# Fitting an antibody Fv to an NlpC/P60 domain

The surface at issue on this NlpC/P60 domain-containing protein mixes lysines, arginines and glutamates with greasy side chains and exposed backbone. A binder must cover it without stranding a charge or hydrogen-bonding group away from both water and a partner. All structures and effects on binding here are computational judgments, not measurements.

The target sequence: MLRKTIILLLFFAITACGPGKKRRTYSKTRTVTVEGSNTDTSPKPKSKKEGRKNAKANRIISTALTYSGTRYKYGGTTKKGMDCSGLVYVSLKENDIMFPRTSYQMALEGEKIQIARVEKGDLLFFKTSKTGKRINHVGLVVDVKGNDIKFIHATTSRGVLVSSLREGYWNSAFVKAMRIL

The starting Fv: VH: DVQLQESGPSLVKPSQTLSLTCSVTGDSIIPGASSWIRKFPGNRLEYMGYVGDDDDRHYNPSLKSRISITRDTSKNQYYLDLNSVTTEDTATYYCANGRLGYWGQGTLVTVSA VL: DIVLTQSPATLSVTPGNSVSLSCRASQSIDENLHWYQQKSHESPRLLIKYASSRLSGIPSRFRGRGRGTRFRLSINSVETEDFGMYFCQQGLTGNYTFGGGTKLEIK

Binder residues carry H: for the heavy chain or L: for the light, and unprefixed residues are the target's. Numbering runs sequentially along each chain. Each variant is built on the running best and compared with it.

## Lysine in place of H:Ile30, glutamate in place of L:Gly94

The starting Fv has no reliable docked position, so neither old residue has contacts we can name. Will these substitutions let it engage the target more strongly?

Yes, far more strongly in the prediction, and the variant becomes the running best. H:Lys30 forms a backbone-to-backbone hydrogen bond with Lys112, and L:Glu94 a salt bridge with Arg134. That charge pair plausibly anchors the complex, though either substitution may contribute.

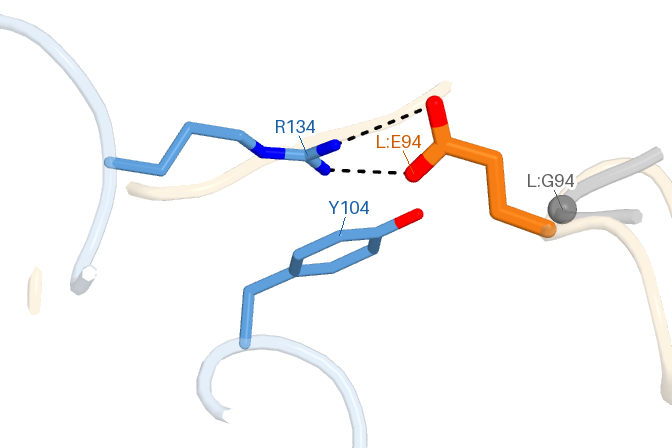
Glutamate (orange) in place of L:Gly94 (gray, overlaid on the new pose), with the target's Tyr104 and Arg134 (blue). Each close-up shows one of several predicted models, with close polar atoms joined by dashes; the text goes by what most predictions agree on, which may be fewer bonds.

## Tyrosine in place of H:Lys30, asparagine in place of L:Gly91

H:Lys30 holds Lys112 through the backbone, while L:Gly91 grazes Gln105. Can this pair be regarded as beneficial for engagement?

No, it is predicted to be highly detrimental. Yet H:Tyr30 keeps the backbone bond, L:Asn91 gains one to Gln105, and further contacts appear elsewhere. The contacts do not explain the loss.

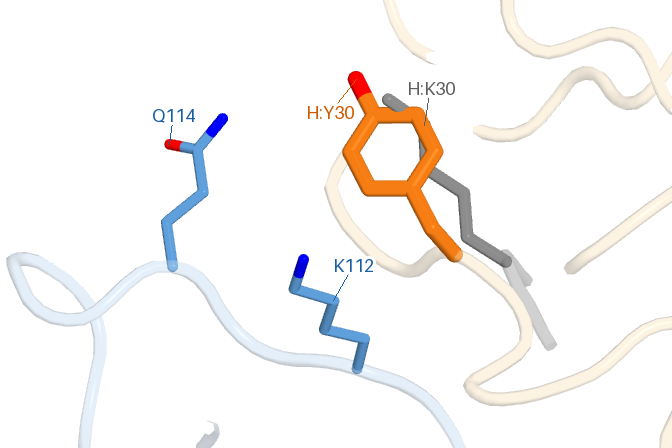
Tyrosine in place of H:Lys30, with Lys112 and Gln114.

## Tyrosine in place of H:Asp56, tryptophan in place of L:Tyr50

H:Asp56 forms a salt bridge with Arg134, and L:Tyr50 rests on Met98 and Phe99. Does binding get worse or better?

Worse, most likely, according to the model. L:Trp50 extends its packing to Pro100, and H:Tyr56 lies against Lys133 and Arg134, hydrogen-bonding to the latter. However, Arg134 loses that salt bridge and its hydrogen bond from H:Tyr50, which may outweigh the added aromatic surface.

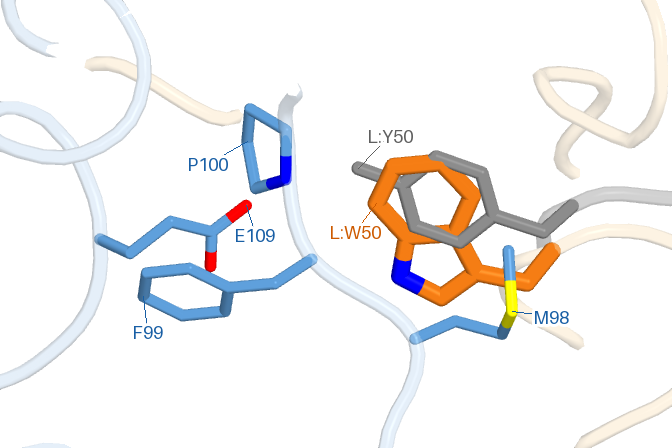
Tryptophan in place of L:Tyr50, with Met98, Phe99, Pro100 and Glu109.

## Glutamate in place of both H:Gly32 and H:Asp56

The backbone of H:Gly32 hydrogen-bonds to Lys176, and H:Asp56 pairs with Arg134. Do two glutamates make the binder stickier?

No, it is predicted to be much less sticky. The Fv docks differently: H:Glu32 brushes Ser157, while H:Glu56 hydrogen-bonds to Thr155 and Ser157 and packs on Tyr169 and Trp170. Preserving a charge at H:56 is not enough here, perhaps because the original fit cannot take the longer side chains.

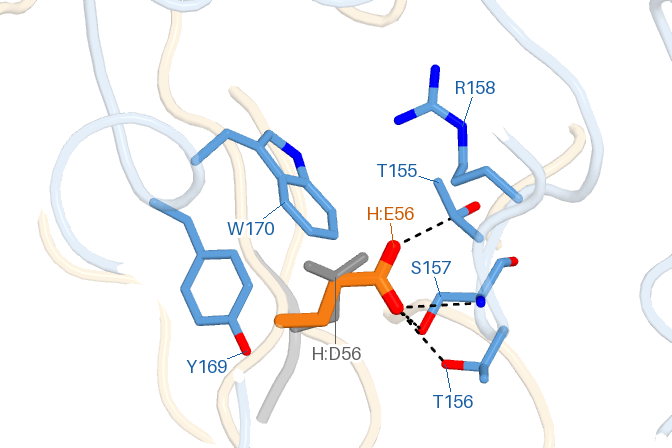
Glutamate in place of H:Asp56, the old binder overlaid on the new pose, with Thr155, Ser157, Tyr169 and Trp170.

## Aspartate in place of H:Gly32, glycine in place of L:Tyr50

H:Gly32 bonds to Lys176, and the L:Tyr50 ring covers Met98 and Phe99. If we introduce these substitutions, does binding go down?

Yes, predicted binding drops sharply. The pose again changes, with H:Asp32 just reaching Ser157 and L:Gly50 making no lasting contact. Uncovering the greasy patch and replacing the heavy-chain glycine could both be costly.

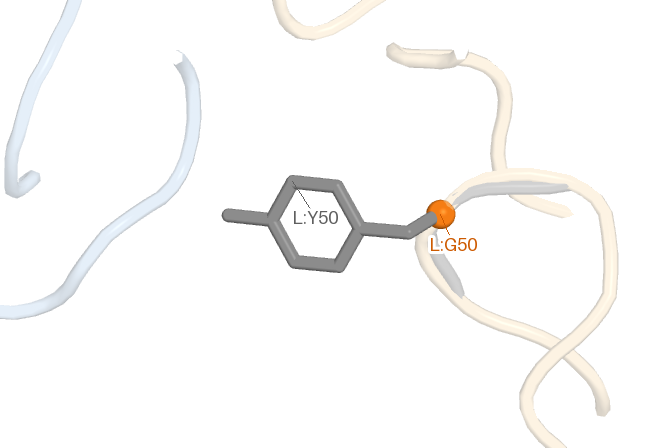
Glycine in place of L:Tyr50, the old binder overlaid on the new pose, with no target residue close enough to draw.

## Serine in place of H:Ile29, glutamine in place of H:Asp53

H:Ile29 packs against Glu111, and H:Asp53 forms a salt bridge with Lys112. Will this variant engage more strongly?

No, the prediction has it engaging far less strongly, with no dependable pose. Serine offers little packing surface and glutamine no charge, so the binder probably loses its hold on two adjacent loop residues at once.

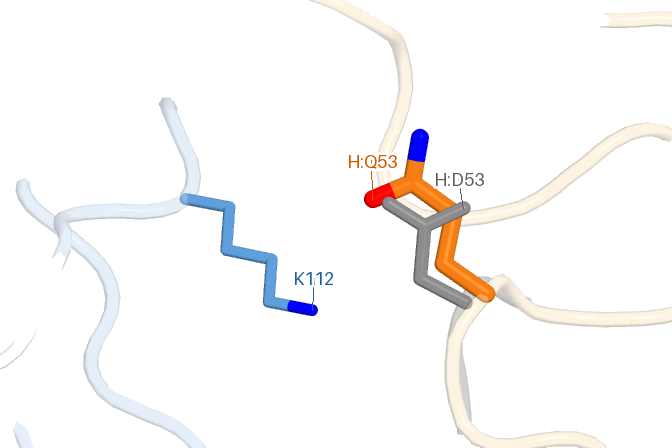
Glutamine in place of H:Asp53, with Lys112.

## Leucine in place of H:Asp54, proline in place of L:Thr93

H:Asp54 leans on Val175 and pairs with Lys176, while L:Thr93 skims Gln105. Can these substitutions be considered beneficial?

No, they are computed to be very detrimental, and the Fv finds no convincing position. Leucine might suit the valine but cannot balance the lysine's charge, and proline may distort the light-chain loop just before L:Glu94.

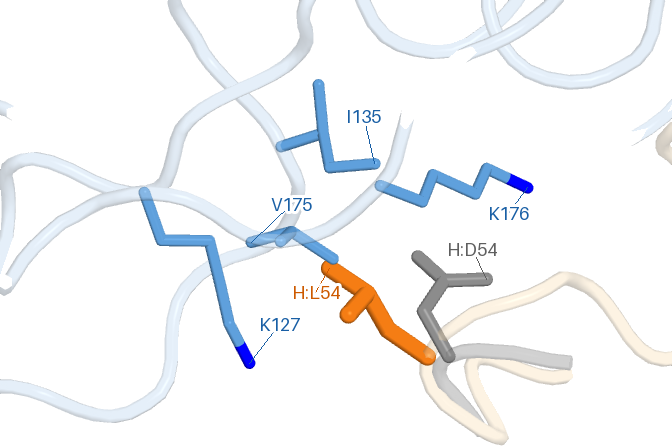
Leucine in place of H:Asp54, overlaid on the earlier pose, with Lys127, Ile135, Val175 and Lys176.

## Methionine in place of H:Tyr50, proline in place of L:Gly91

H:Tyr50 both packs on Leu108 and hydrogen-bonds to Arg134, whereas L:Gly91 only grazes Gln105. Is binding worse or better with this variant?

Most likely worse, the model says. The pose shifts, with H:Met50 still on Leu108 and L:Pro91 still marginal. Methionine does only the greasy half of tyrosine's job, which may account for some of the decline.

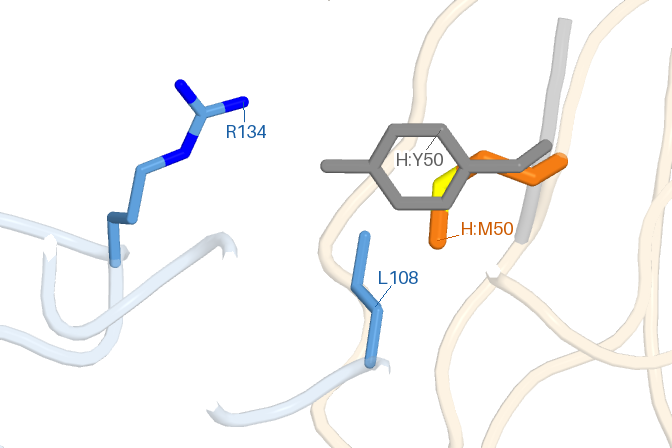
Methionine in place of H:Tyr50, with Leu108 and Arg134.

## Serine in place of H:Arg99, tyrosine in place of L:Asn32

H:Arg99 lies across Pro100, Leu108 and Glu109, forming a salt bridge with the last. L:Asn32 makes no consistent contact. Does this pair make the binder stickier?

Yes, it is predicted to be stickier, and becomes the running best. H:Ser99 packs on Leu108 and Glu109, hydrogen-bonding to the former's backbone and to the latter. L:Tyr32 covers Met98 and Pro100 and bonds to the Phe99 backbone. Elsewhere, H:Asp54 gains a salt bridge with Lys127, and L:Tyr50 a hydrogen bond to Glu109. The small serine may allow a closer approach while the new ring takes over Pro100.

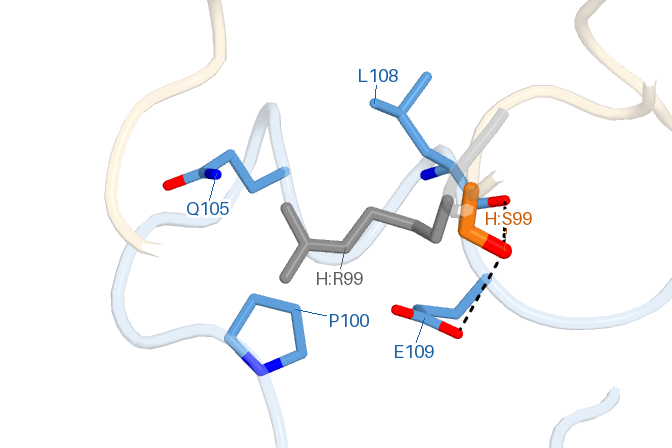
Serine in place of H:Arg99, with Pro100, Gln105, Leu108 and Glu109.

## Valine in place of H:Ser34, serine in place of L:Gly91

H:Ser34 has no regular target contact, and the L:Gly91 backbone now hydrogen-bonds to Gln105. If we make both substitutions, does binding go down?

No, predicted binding goes up, and both carry forward in the running best. H:Val34 stays out of contact and L:Ser91 keeps the same bond. Elsewhere, the H:Arg57 backbone bonds to Arg134 and L:Glu94 settles onto Gln105, while H:Ser99 loses its bond to Glu109. The benefit seems indirect, perhaps arising from how the loops are supported.

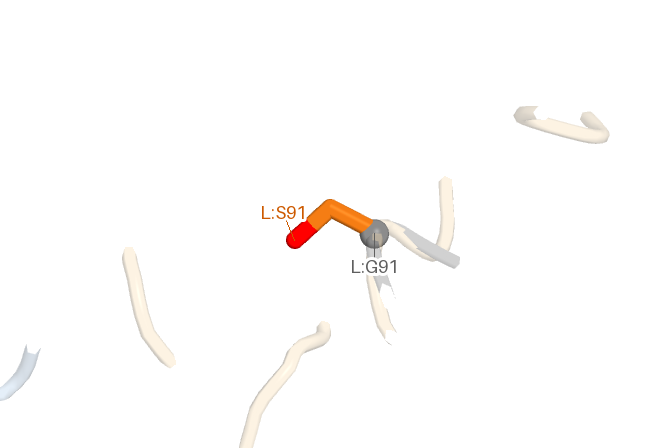
Serine in place of L:Gly91, with no target residue close enough to draw.

## Threonine in place of H:Asp54, asparagine in place of H:Gly98

H:Asp54 now bridges Lys127 and Lys176 and packs on Ile135 and Val175. H:Gly98 brushes Leu108. Will the binder engage more strongly with these changes?

No, less strongly, by the prediction. H:Asn98 packs on Leu108 and hydrogen-bonds to Glu109, but H:Thr54 only skims Val175 and Lys176, and H:Gly32 loses its bond. Although H:Asp53 picks up Lys176, that probably cannot replace an aspartate serving two lysines.

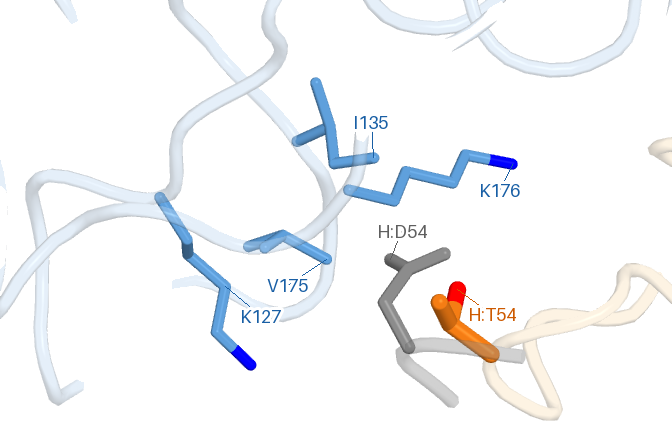
Threonine in place of H:Asp54, with Lys127, Ile135, Val175 and Lys176.

## Aspartate in place of H:Gly32, tyrosine in place of L:Glu94

H:Gly32 bonds to Lys176, while L:Glu94 lies on Tyr104 and Gln105 and pairs with Arg134. Can this variant be regarded as beneficial?

No, it is expected to be strongly detrimental, even though H:Asp32 forms salt bridges with Lys112 and Lys176. L:Tyr94 keeps the packing but lacks the charge, H:Tyr50 lets go of Arg134, and H:Lys30 loses its backbone bond. The new bridges apparently cannot pay for those losses.

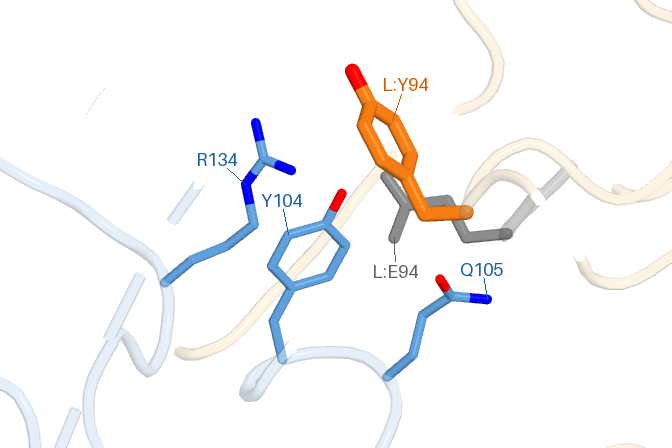
Tyrosine in place of L:Glu94, with Tyr104, Gln105 and Arg134.

## Asparagine in place of H:Gly98, aspartate in place of L:Glu31

H:Gly98 only just meets Leu108, as L:Glu31 does Met98. Does binding become worse or better?

Much worse, most likely, in the model. L:Asp31 grazes Tyr89 and Met98, and H:Asn98 again reaches Leu108 and Glu109. H:Asp54 loosens its hold on Lys127, and H:Gly32 trades Lys176 for the Gly110 backbone. Both H:Asn98 variants lose that Lys176 bond, suggesting that this side chain displaces neighboring loops.

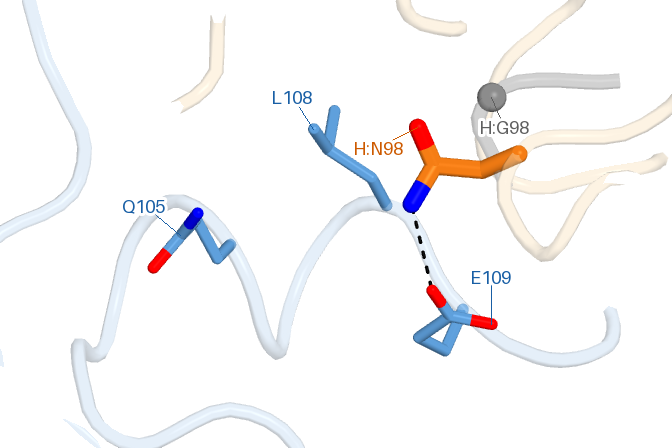
Asparagine in place of H:Gly98, with Gln105, Leu108 and Glu109.

## Glutamine in place of H:Asp54, tyrosine in place of L:Thr93

H:Asp54 pairs with Lys127 and Lys176, and L:Thr93 lightly touches Gln105. Is the binder stickier with these substitutions?

No, it is computed to be far less sticky. H:Gln54 keeps only Val175, L:Tyr93 remains peripheral, and Arg134 loses both H:Tyr50 and H:Asp56. As with leucine and threonine, the missing charge at H:54 is a likely cause.

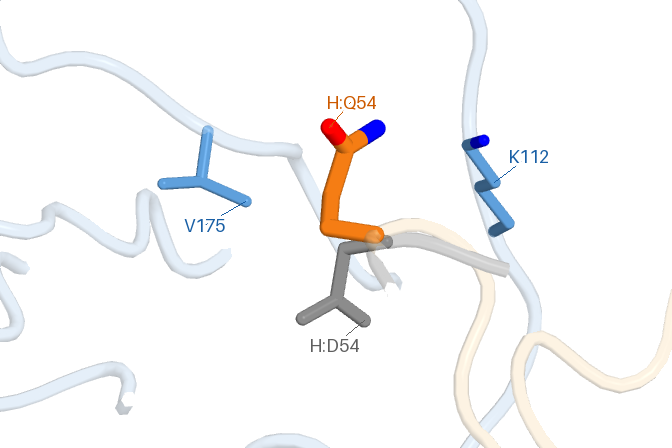
Glutamine in place of H:Asp54, the old binder overlaid on the new pose, with Lys112 and Val175.

## Asparagine in place of H:Gly32, glycine in place of H:Tyr50

H:Gly32 bonds to Lys176, and H:Tyr50 spans Leu108 and Arg134. If we replace both, does binding go down?

Yes, predicted binding falls steeply. H:Asn32 packs on Met178 and H:Gly50 has no stable contact. The H:Lys30 backbone bond and the bridge from H:Asp54 to Lys176 also disappear. Losing the ring probably leaves a gap, while even a neutral side chain at H:32 may disturb its loop.

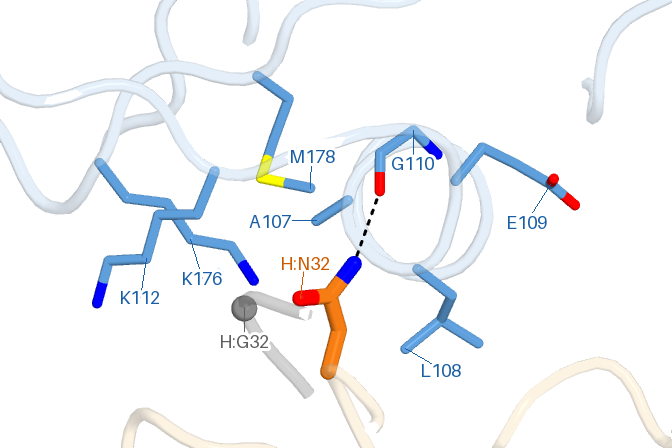
Asparagine in place of H:Gly32, with Leu108, Gly110, Lys112, Lys176 and Met178.

## What this target wants from a binder

The best design overall carries H:Lys30, H:Val34, H:Ser99, L:Tyr32, L:Ser91 and L:Glu94. It has a confidently modelled interface and is predicted to bind far better than the start.

Its sequence: VH: DVQLQESGPSLVKPSQTLSLTCSVTGDSIKPGAVSWIRKFPGNRLEYMGYVGDDDDRHYNPSLKSRISITRDTSKNQYYLDLNSVTTEDTATYYCANGSLGYWGQGTLVTVSA VL: DIVLTQSPATLSVTPGNSVSLSCRASQSIDEYLHWYQQKSHESPRLLIKYASSRLSGIPSRFRGRGRGTRFRLSINSVETEDFGMYFCQQSLTENYTFGGGTKLEIK

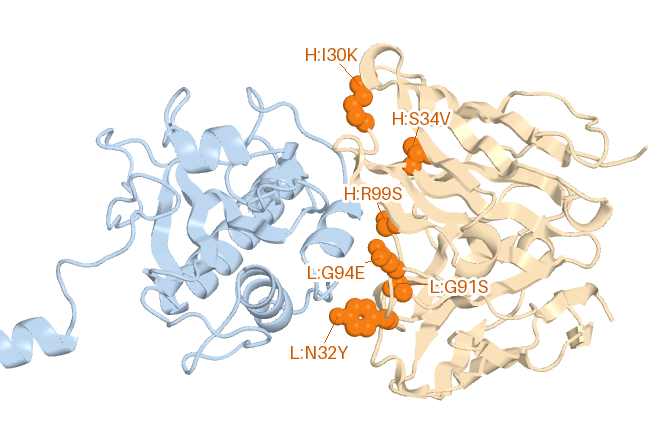
The final complex, with the target pale blue, the binder pale orange and the changed side chains as orange spheres.

Because substitutions come in pairs, every single-position preference is an inference. The predictions favor carboxylates facing the target's basic residues: H:Asp53 at Lys112, H:Asp54 between Lys127 and Lys176, and H:Asp56 and L:Glu94 at Arg134. They favor tyrosines that both pack and hydrogen-bond, with H:Tyr50 spanning Leu108 and Arg134, and L:Tyr32 and L:Tyr50 covering Met98 to Pro100. H:Ile29 adds packing on Glu111.

Where backbone does the bonding, they often favor small residues, namely H:Gly32, H:Ser99 and L:Ser91. They argue against neutralizing the carboxylates, removing the tyrosine rings, or adding a side chain at H:Gly32 or H:Gly98, even when it brings new contacts of its own.